Scientist: The target is an OB domain-containing protein from a Theionarchaea archaeon: MRWEDNIPVINWRDAHKYYNQYVIVEGTIVDTFNSGNVCFLNFHTDYQYFTAVIFACDFPGFLMSPEVFYCGKKVYIIGIIKEYNGSPEIIVKTPQQIRVIRKGGWLYRLQ

The starting nanobody, numbered sequentially along its chain, is: QVQLVESGGGLVRPGGSLRLSCAASGSILSFVFMGWYRQAPGKQRELVARIALNGKTSYADSVKGRFTISRDNAKNAVYLQMNSLKPEDTAVYYCNATKAGDGYEDYWGQGTQVTVSS

Here is the predicted structure of the unmutated complex.
């Protein structure tokens, strides 16, 4: 999947400023949690801050458990920022929405 | 169908304390989040405190250090200990529970009034 050059790239700390906008969010996933029904990829230990959310219906599209694969990774996440109960999130439907960043440039870790 | 019933609201003077309780009609282990929201007249409903299934908590900045959320899985209940209450805390407080799967499904209690005045 190729991302268009004109999509804004923002830091995860600024996500609350971009509700209902299609953006690329940059940050490091510092914590993950999979309940069996939902997987959170968190950029802060407090769930009030931006999180990437994968619902169980979309788990089959991921080659590995996303909470294991993405934990500790610096990433870009593309999607529409939604507000859930006061907190910004992107609902991730496919692994093509997440690009892992490696030292020295872009490296994709596709699932 | 899950029902949430709040209790513990009332009238209290500034600096006082209240403990809100939310009893669920079924197991709270089915919810990824449980929490408390409040709505004052003329304002939008806002998050006060939330506890995730993994035990992580979140608080609105205005209540940090004064309010504590907790849960009791055996009693299927969530609590909000509110200390050092201020007039600005006056609102209807709602219990919320969130079930996740193919999206979010939220359940709400009917609300309990908290009034903080001299």
């Amino acid at each position: 999947m190729r991302w268009e050059d004109n999509i804004p790239v923002i830091n995860w700390r600024d996500a609350h400023k971009y509700y209902n906008q299609y953006v690329i969010v940059e940050g490091t996933i510092v914590d993950t949690f999979n309940s069996g029904n939902v997987c959170f990829l968190n950029f802060h230990t407090d769930y009030q801050y931006f999180t990437a959310v994968i619902f169980a219906c979309d788990f089959p599209g991921f080659l590995m458990s996303p909470e294991v694969f993405y934990c500790g990774k610096k990433v870009y996440i593309i999607g529409i920022i939604k507000e859930y109960n006061g907190s910004p999130e992107i609902i991730v439907k496919t692994p093509q929405q997440i690009r892992v960043i490696r030292k020295g440039g872009w490296l994709y870790r596709l699932q | 169908q899950v029902q949430l019933v709040e209790s513990g609201g009332g009238l209290v003077r500034p600096g006082g304390s209240l403990r809100l309780s939310c009893a669920a009609s079924g197991s709270i282990l089915s919810f990824v989040f449980m929490g408390w929201y409040r709505q004052a007249p003329g304002k939008q409903r806002e998050l006060v405190a939330r506890i995730a299934l993994n035990g992580k908590t979140s608080y609105a900045d205005s209540v940090k250090g004064r309010f504590t959320i907790s849960r009791d899985n055996a009693k299927n209940a969530v609590y909000l200990q509110m200390n050092s209450l201020k007039p600005e805390d006056t609102a209807v407080y709602y219990c919320n529970a969130t079930k996740a799967g193919d999206g979010y499904e939220d359940y709400w209690g009917q609300g309990t009034q908290v009034t903080v005045s001299s």

Colleague: All structures and outcomes here are computed predictions, so real binding may differ.

Scientist: With that nanobody as the template, what do Asn54 to Lys in CDR2 and Gly103 to Arg in CDR3 do?

Colleague: They are predicted to destabilize the complex greatly. Lys54 trades a hydrogen bond to target Tyr47 for one to the target's Thr32 backbone and a salt bridge with its Asp31. Arg103, like the glycine, only grazes target Phe55, while binder Gly101 loses its backbone bond to target Ala56. Either replacement could be responsible.

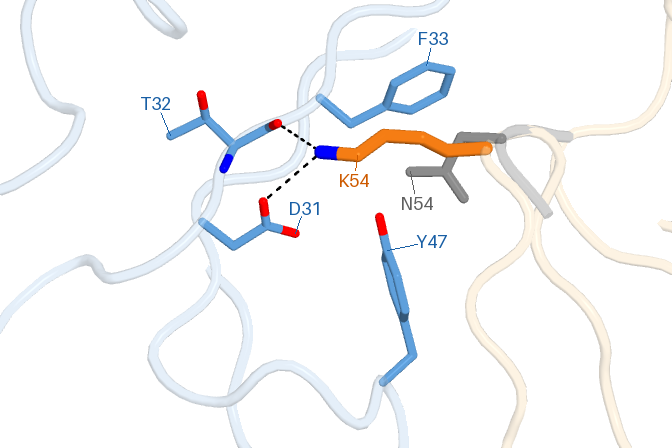
Asn54 to Lys near target Asp31, Thr32, Phe33 and Tyr47, with the old side chain gray, the new one orange and the target blue. Throughout, dashed lines are the polar contacts of just the one model drawn; the discussion ignores those that don't recur across predictions.

Scientist: What about Lys56 to Asp with Tyr59 to Thr, both in CDR2?

Colleague: That mutant is a far poorer predicted binder. Lys56 forms a salt bridge with target Asp31, whereas Asp56 brings a like charge there, probably causing repulsion. Thr59 keeps the backbone hydrogen bond to target Gln48, but some CDR1 and CDR3 contacts disappear.

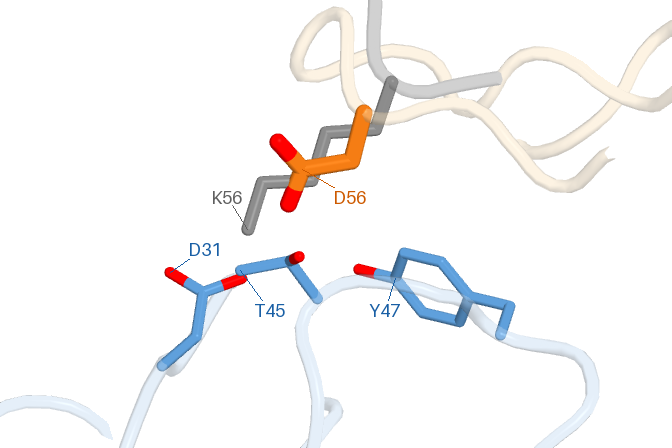
Lys56 to Asp beside target Asp31, Thr45 and Tyr47.

Scientist: And Arg50 to Phe in CDR2?

Colleague: It is computed to be highly unfavorable. Arg50 hydrogen-bonds to target Ser87, which a phenyl ring cannot do. The mutant has no reliable docked structure, so the cause is uncertain.

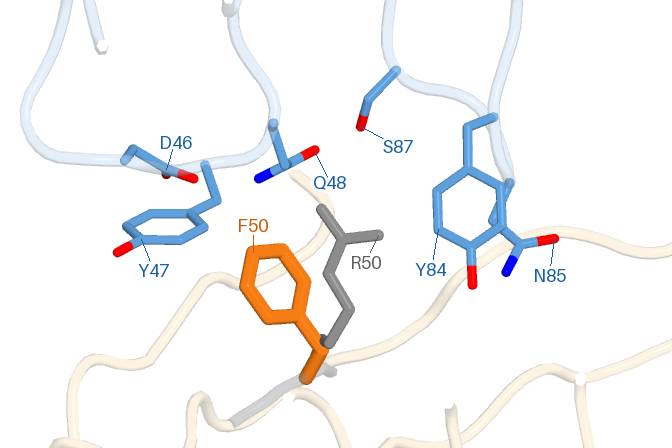
Arg50 to Phe, overlaid on the template's pose, near target Tyr84, Asn85 and Ser87.

Scientist: How does Asn54 to Trp fare alone?

Colleague: It is predicted to diminish binding sharply. Asn54 rests against target Phe33 and hydrogen-bonds to target Tyr47. Tryptophan may be too bulky for that spot, though the mutant cannot be placed with confidence.

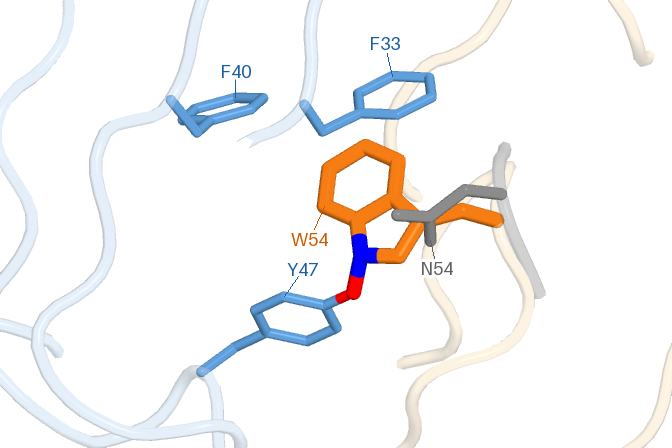
Asn54 to Trp near target Phe33, Phe40 and Tyr47.

Scientist: Suppose we combine Asn54 to Gly with Ala100 to Leu in CDR3?

Colleague: The mutant is predicted to bind much more weakly, and its pose is uncertain. Glycine has no side chain to reach target Tyr47, and leucine might crowd target Val38 and Phe55, where Ala100 nestles. The effects cannot be separated.

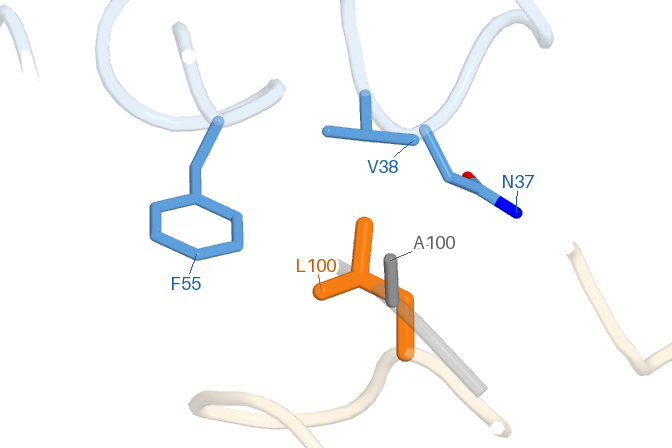
Ala100 to Leu near target Asn37, Val38 and Phe55.

Scientist: What happens with Lys56 to Leu and, in CDR3, Gly101 to Ser?

Colleague: They are predicted to stabilize the complex, and this becomes the template. Leu56 gives up the salt bridge but lies against target Thr45 as well as Tyr47. Ser101 only brushes the target, without glycine's backbone bond to its Ala56. Binder Ser58 gains a hydrogen bond to the target's Tyr47 backbone, and binder Thr98 settles against target Tyr84. Improved packing may outweigh the losses, but neither replacement can take sole credit.

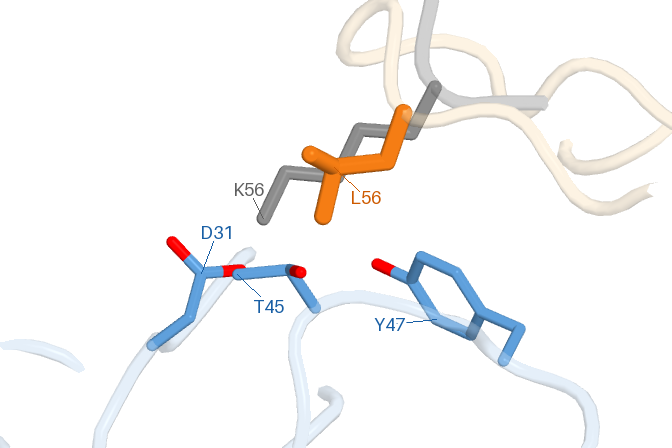
Lys56 to Leu beside target Asp31, Thr45 and Tyr47.

Scientist: What of Val32 to Thr in CDR1?

Colleague: It makes a much poorer predicted binder. Valine touches target Val38 and Phe40, while threonine keeps only Phe40. The two are similar in shape, so this greasy patch probably disfavors the hydroxyl. A new salt bridge from binder Lys64 to target Asp46 does not compensate.

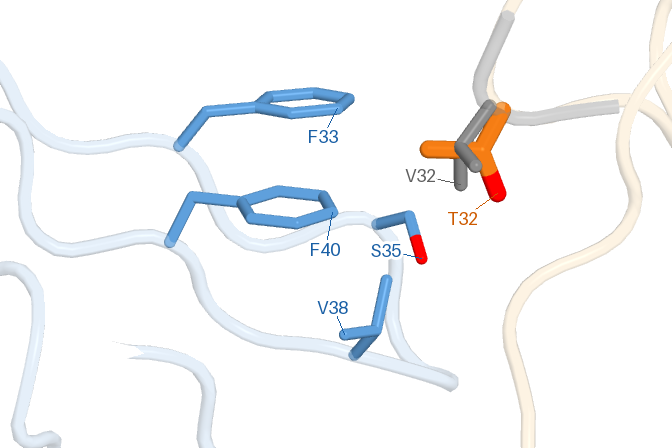
Val32 to Thr near target Phe33, Ser35, Val38 and Phe40.

Scientist: And Tyr104 to Phe in CDR3?

Colleague: That is predicted to destabilize the complex severely. The ring still meets target Phe55 and Tyr84 and adds Phe40 and Val53, but the hydrogen bond to target Glu89 goes, as does binder Val32's contact with Phe40. The tyrosine hydroxyl seems to hold the ring in position.

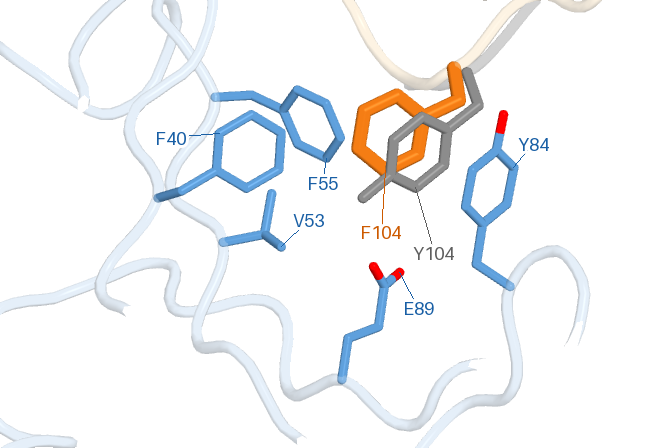
Tyr104 to Phe among target Phe40, Val53, Phe55, Tyr84 and Glu89.

Scientist: How about Leu53 to Tyr in CDR2 with Tyr104 to Lys?

Colleague: The pair is computed to be very unfavorable, with no trustworthy pose. Leu53 ordinarily leans on target Phe33, where tyrosine may fit badly. Lys104 could in principle pair with target Glu89, but it lacks a ring for the neighboring aromatics.

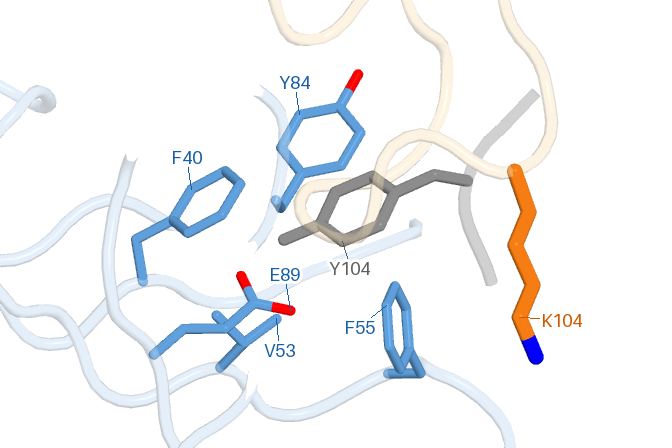
Tyr104 to Lys, overlaid on the template's pose, near target Phe55, Tyr84 and Glu89.

Scientist: What do Leu56 to Thr and Ser58 to Leu do in CDR2?

Colleague: They are predicted to diminish binding greatly. Thr56 keeps target Tyr47 but loses Thr45. Leu58 still touches target Gln48 but cannot make serine's hydrogen bonds to target Asp46 and the Tyr47 backbone. Binder Leu47, Arg50 and Ala52 also lose contacts, suggesting this whole edge loosens.

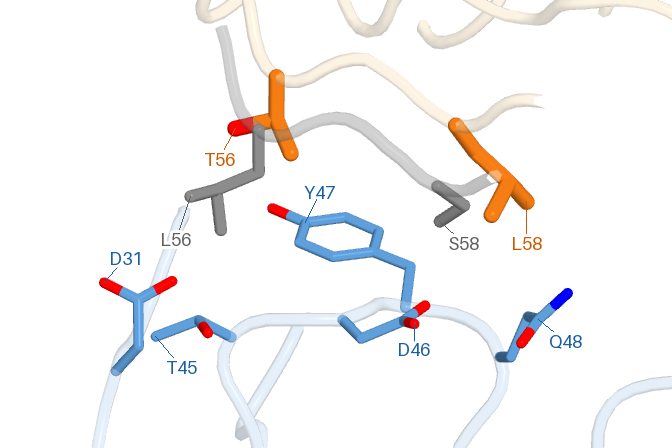
Ser58 to Leu and Leu56 to Thr near target Thr45, Asp46, Tyr47 and Gln48.

Scientist: And Asn54 to Glu with Ser58 to Asn?

Colleague: This mutant is predicted to bind more weakly. Glu54 keeps the hydrogen bond to target Tyr47 and packs against it, though close to the like charge of target Asp31. Asn58 holds target Asp46 but loses the Tyr47 backbone and Gln48, and binder Leu47 and Tyr59 let go of Gln48 too. Those losses may matter more than the charge.

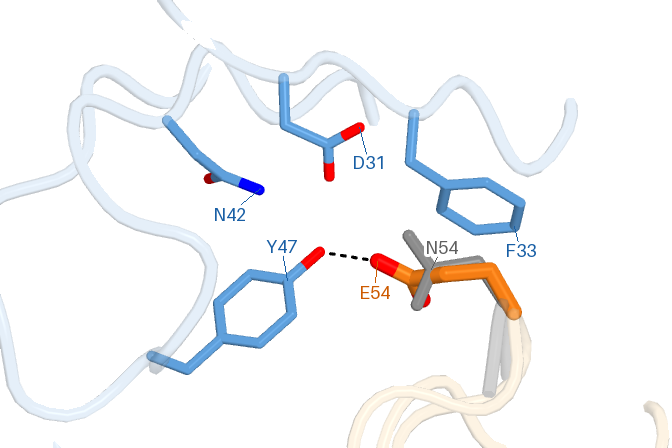
Asn54 to Glu near target Asp31, Phe33, Asn42 and Tyr47.

Scientist: What about Thr98 to Lys in CDR3?

Colleague: A far poorer predicted binder results. Thr98 both packs against target Tyr84 and hydrogen-bonds to it. A long, charged chain probably fits badly there, although no dependable structure emerges to show it.

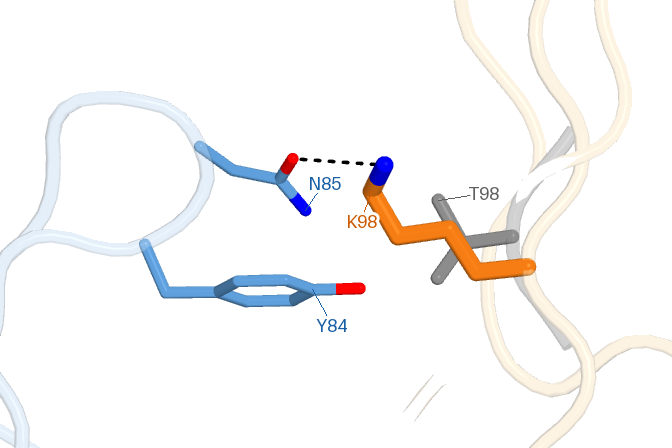
Thr98 to Lys beside target Tyr84 and Asn85.

Scientist: Suppose we make Asn54 to Tyr and Ser58 to Tyr?

Colleague: Together they are computed to be strongly unfavorable, and the docking is unresolved. Both original residues are small and hydrogen-bond around target Tyr47, so large rings may not find room.

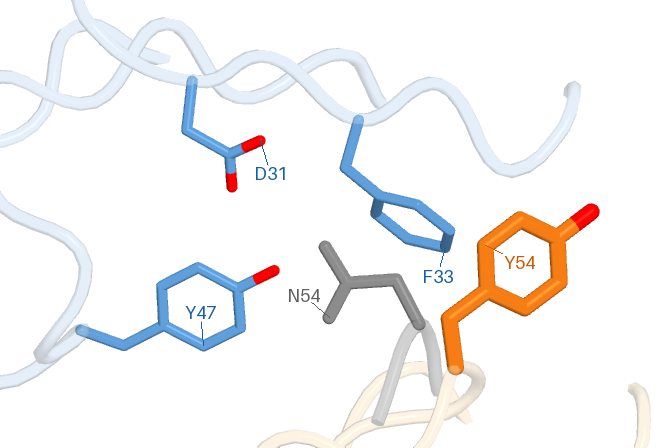
Asn54 to Tyr near target Asp31, Phe33 and Tyr47.

Scientist: How does Asn54 to Asp fare?

Colleague: It is predicted to boost binding and joins the template. Asp54 keeps the contact with target Phe33 and the hydrogen bond to target Tyr47, and now packs on that tyrosine too, despite nearby target Asp31. Plausibly it preserves asparagine's fit while accepting the hydrogen bond more strongly.

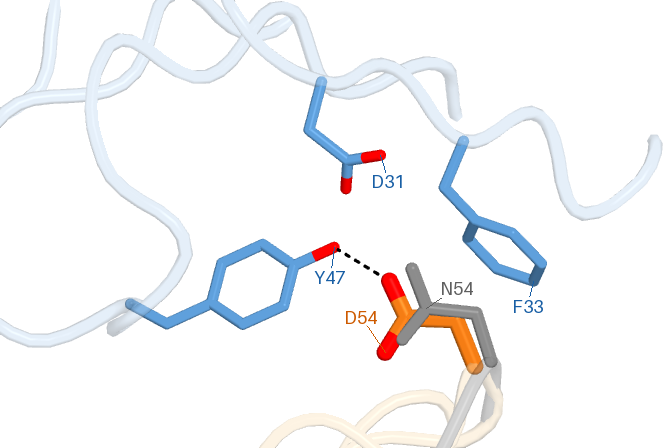
Asn54 to Asp near target Asp31, Phe33 and Tyr47.

Scientist: And Tyr104 to Thr with Asp106 to Ile, both in CDR3?

Colleague: The mutant is predicted to bind far more weakly, with no clear placement. Threonine lacks the ring and probably the reach to target Glu89, and isoleucine cannot replace Asp106's hydrogen bond to target Tyr84.

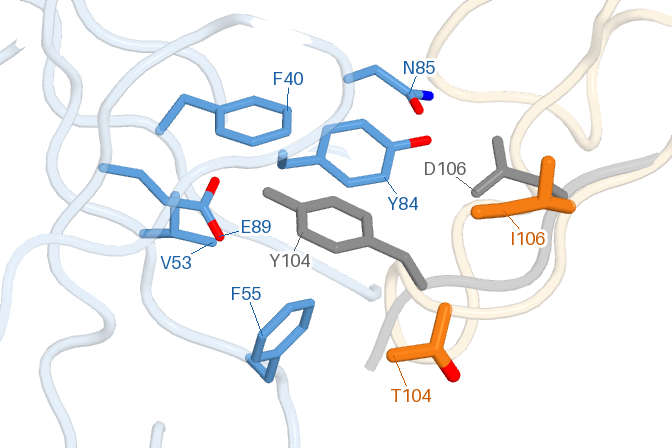
Tyr104 to Thr and Asp106 to Ile, overlaid on the template's pose, near target Phe55, Tyr84 and Glu89.

Scientist: What does Gly103 to Leu do?

Colleague: It is computed to be unfavorable. Both residues merely skim target Phe55, so the contacts don't explain it. The loop may need glycine's backbone freedom.

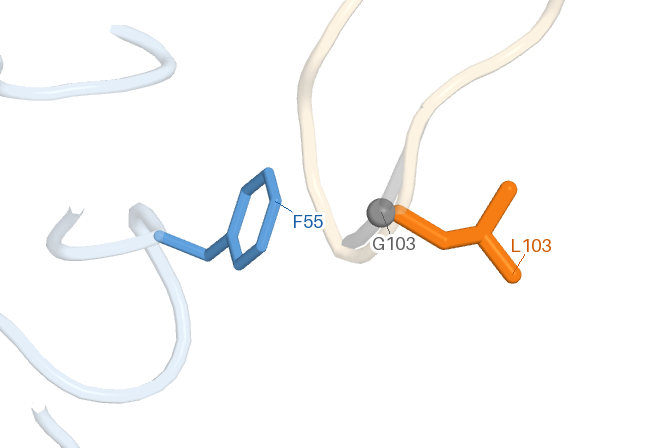
Gly103 to Leu beside target Phe55.

Scientist: What about Val32 to Ile with Leu56 to Lys?

Colleague: That is a better predicted binder, and it becomes the template. Val32 touches only target Phe40 in the preceding template, while the larger Ile32 also reaches target Phe33 and Val38. Lys56 restores the salt bridge with target Asp31 and keeps the packing on target Thr45 and Tyr47. Binder Ser101 loses a backbone bond to target Ala56 present in that template. Either replacement, or both, could supply the gain.

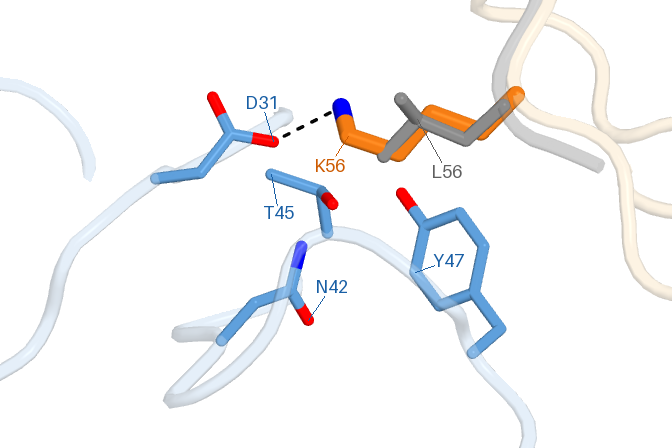
Leu56 to Lys near target Asp31, Asn42, Thr45 and Tyr47.

Scientist: And Thr98 to Met?

Colleague: It is predicted to destabilize the complex. Methionine still lies against target Tyr84 but loses the hydrogen bond, and binder Ile32 slips off target Phe33. As with lysine, a long chain seems a poor substitute for a compact hydroxyl.

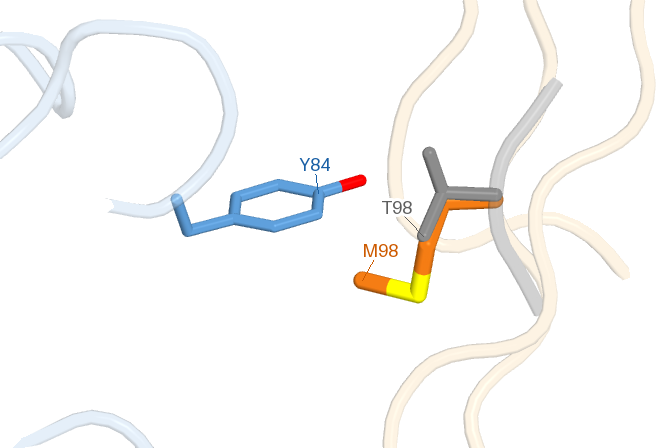
Thr98 to Met beside target Tyr84.

Scientist: How do Leu53 to Met and Tyr104 to Gln fare?

Colleague: They are predicted to diminish binding steeply, leaving the pose in doubt. Methionine might still cover target Phe33, but glutamine removes the ring that meets target Phe55 and Tyr84. That is the likelier cause, though it isn't isolated.

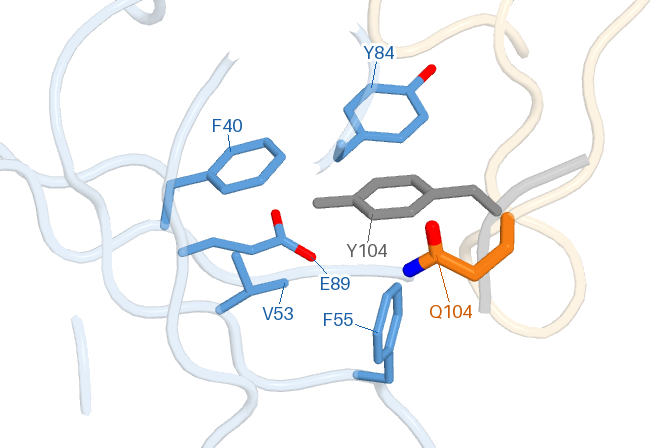
Tyr104 to Gln, overlaid on the template's pose, near target Phe55, Tyr84 and Glu89.

Scientist: Which design is best overall?

Colleague: The one carrying Val32 to Ile, Asn54 to Asp and Gly101 to Ser, with Lys56 back in place. It is predicted to bind far more tightly than the start, with a confidently modelled interface: QVQLVESGGGLVRPGGSLRLSCAASGSILSFIFMGWYRQAPGKQRELVARIALDGKTSYADSVKGRFTISRDNAKNAVYLQMNSLKPEDTAVYYCNATKASDGYEDYWGQGTQVTVSS

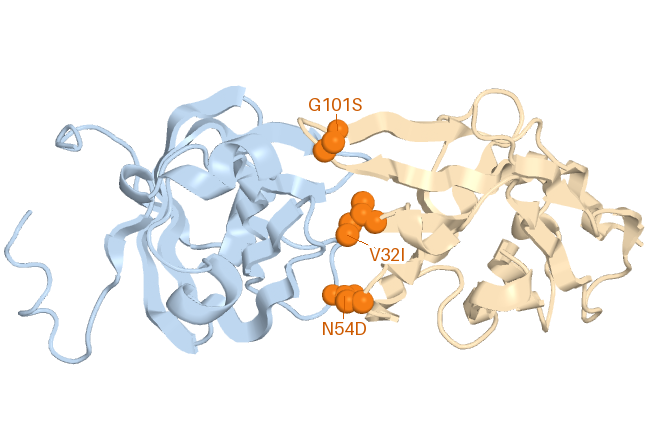
The whole final complex, with the target pale blue, the binder pale orange and side chains that differ from the start as orange spheres.

Scientist: So what does this target want from a binder?

Colleague: The predictions favor hydrophobic cover for the target's Phe33, Val38 and Phe40, supplied by the binder's Ile32, Phe33 and Leu53. In CDR3 they favor Tyr104, with its ring against target Phe55 and Tyr84 and its hydroxyl on target Glu89, plus compact hydrogen-bonding partners for Tyr84 at binder positions 98 and 106.

Around target Asp46 and Tyr47, they favor short polar residues, the binder's Asp54 and Ser58. Binder position 56 accepts leucine or lysine, both long enough to pack on target Thr45 and Tyr47, and lysine also pairs with target Asp31.

They favor keeping binder Arg50 and Gly103, and avoiding a hydroxyl at 32, bulky rings at 54, long chains at 98 and any loss of Tyr104. An acid at 56 and larger residues at 58 or 100 also look risky, though those appear only alongside other replacements.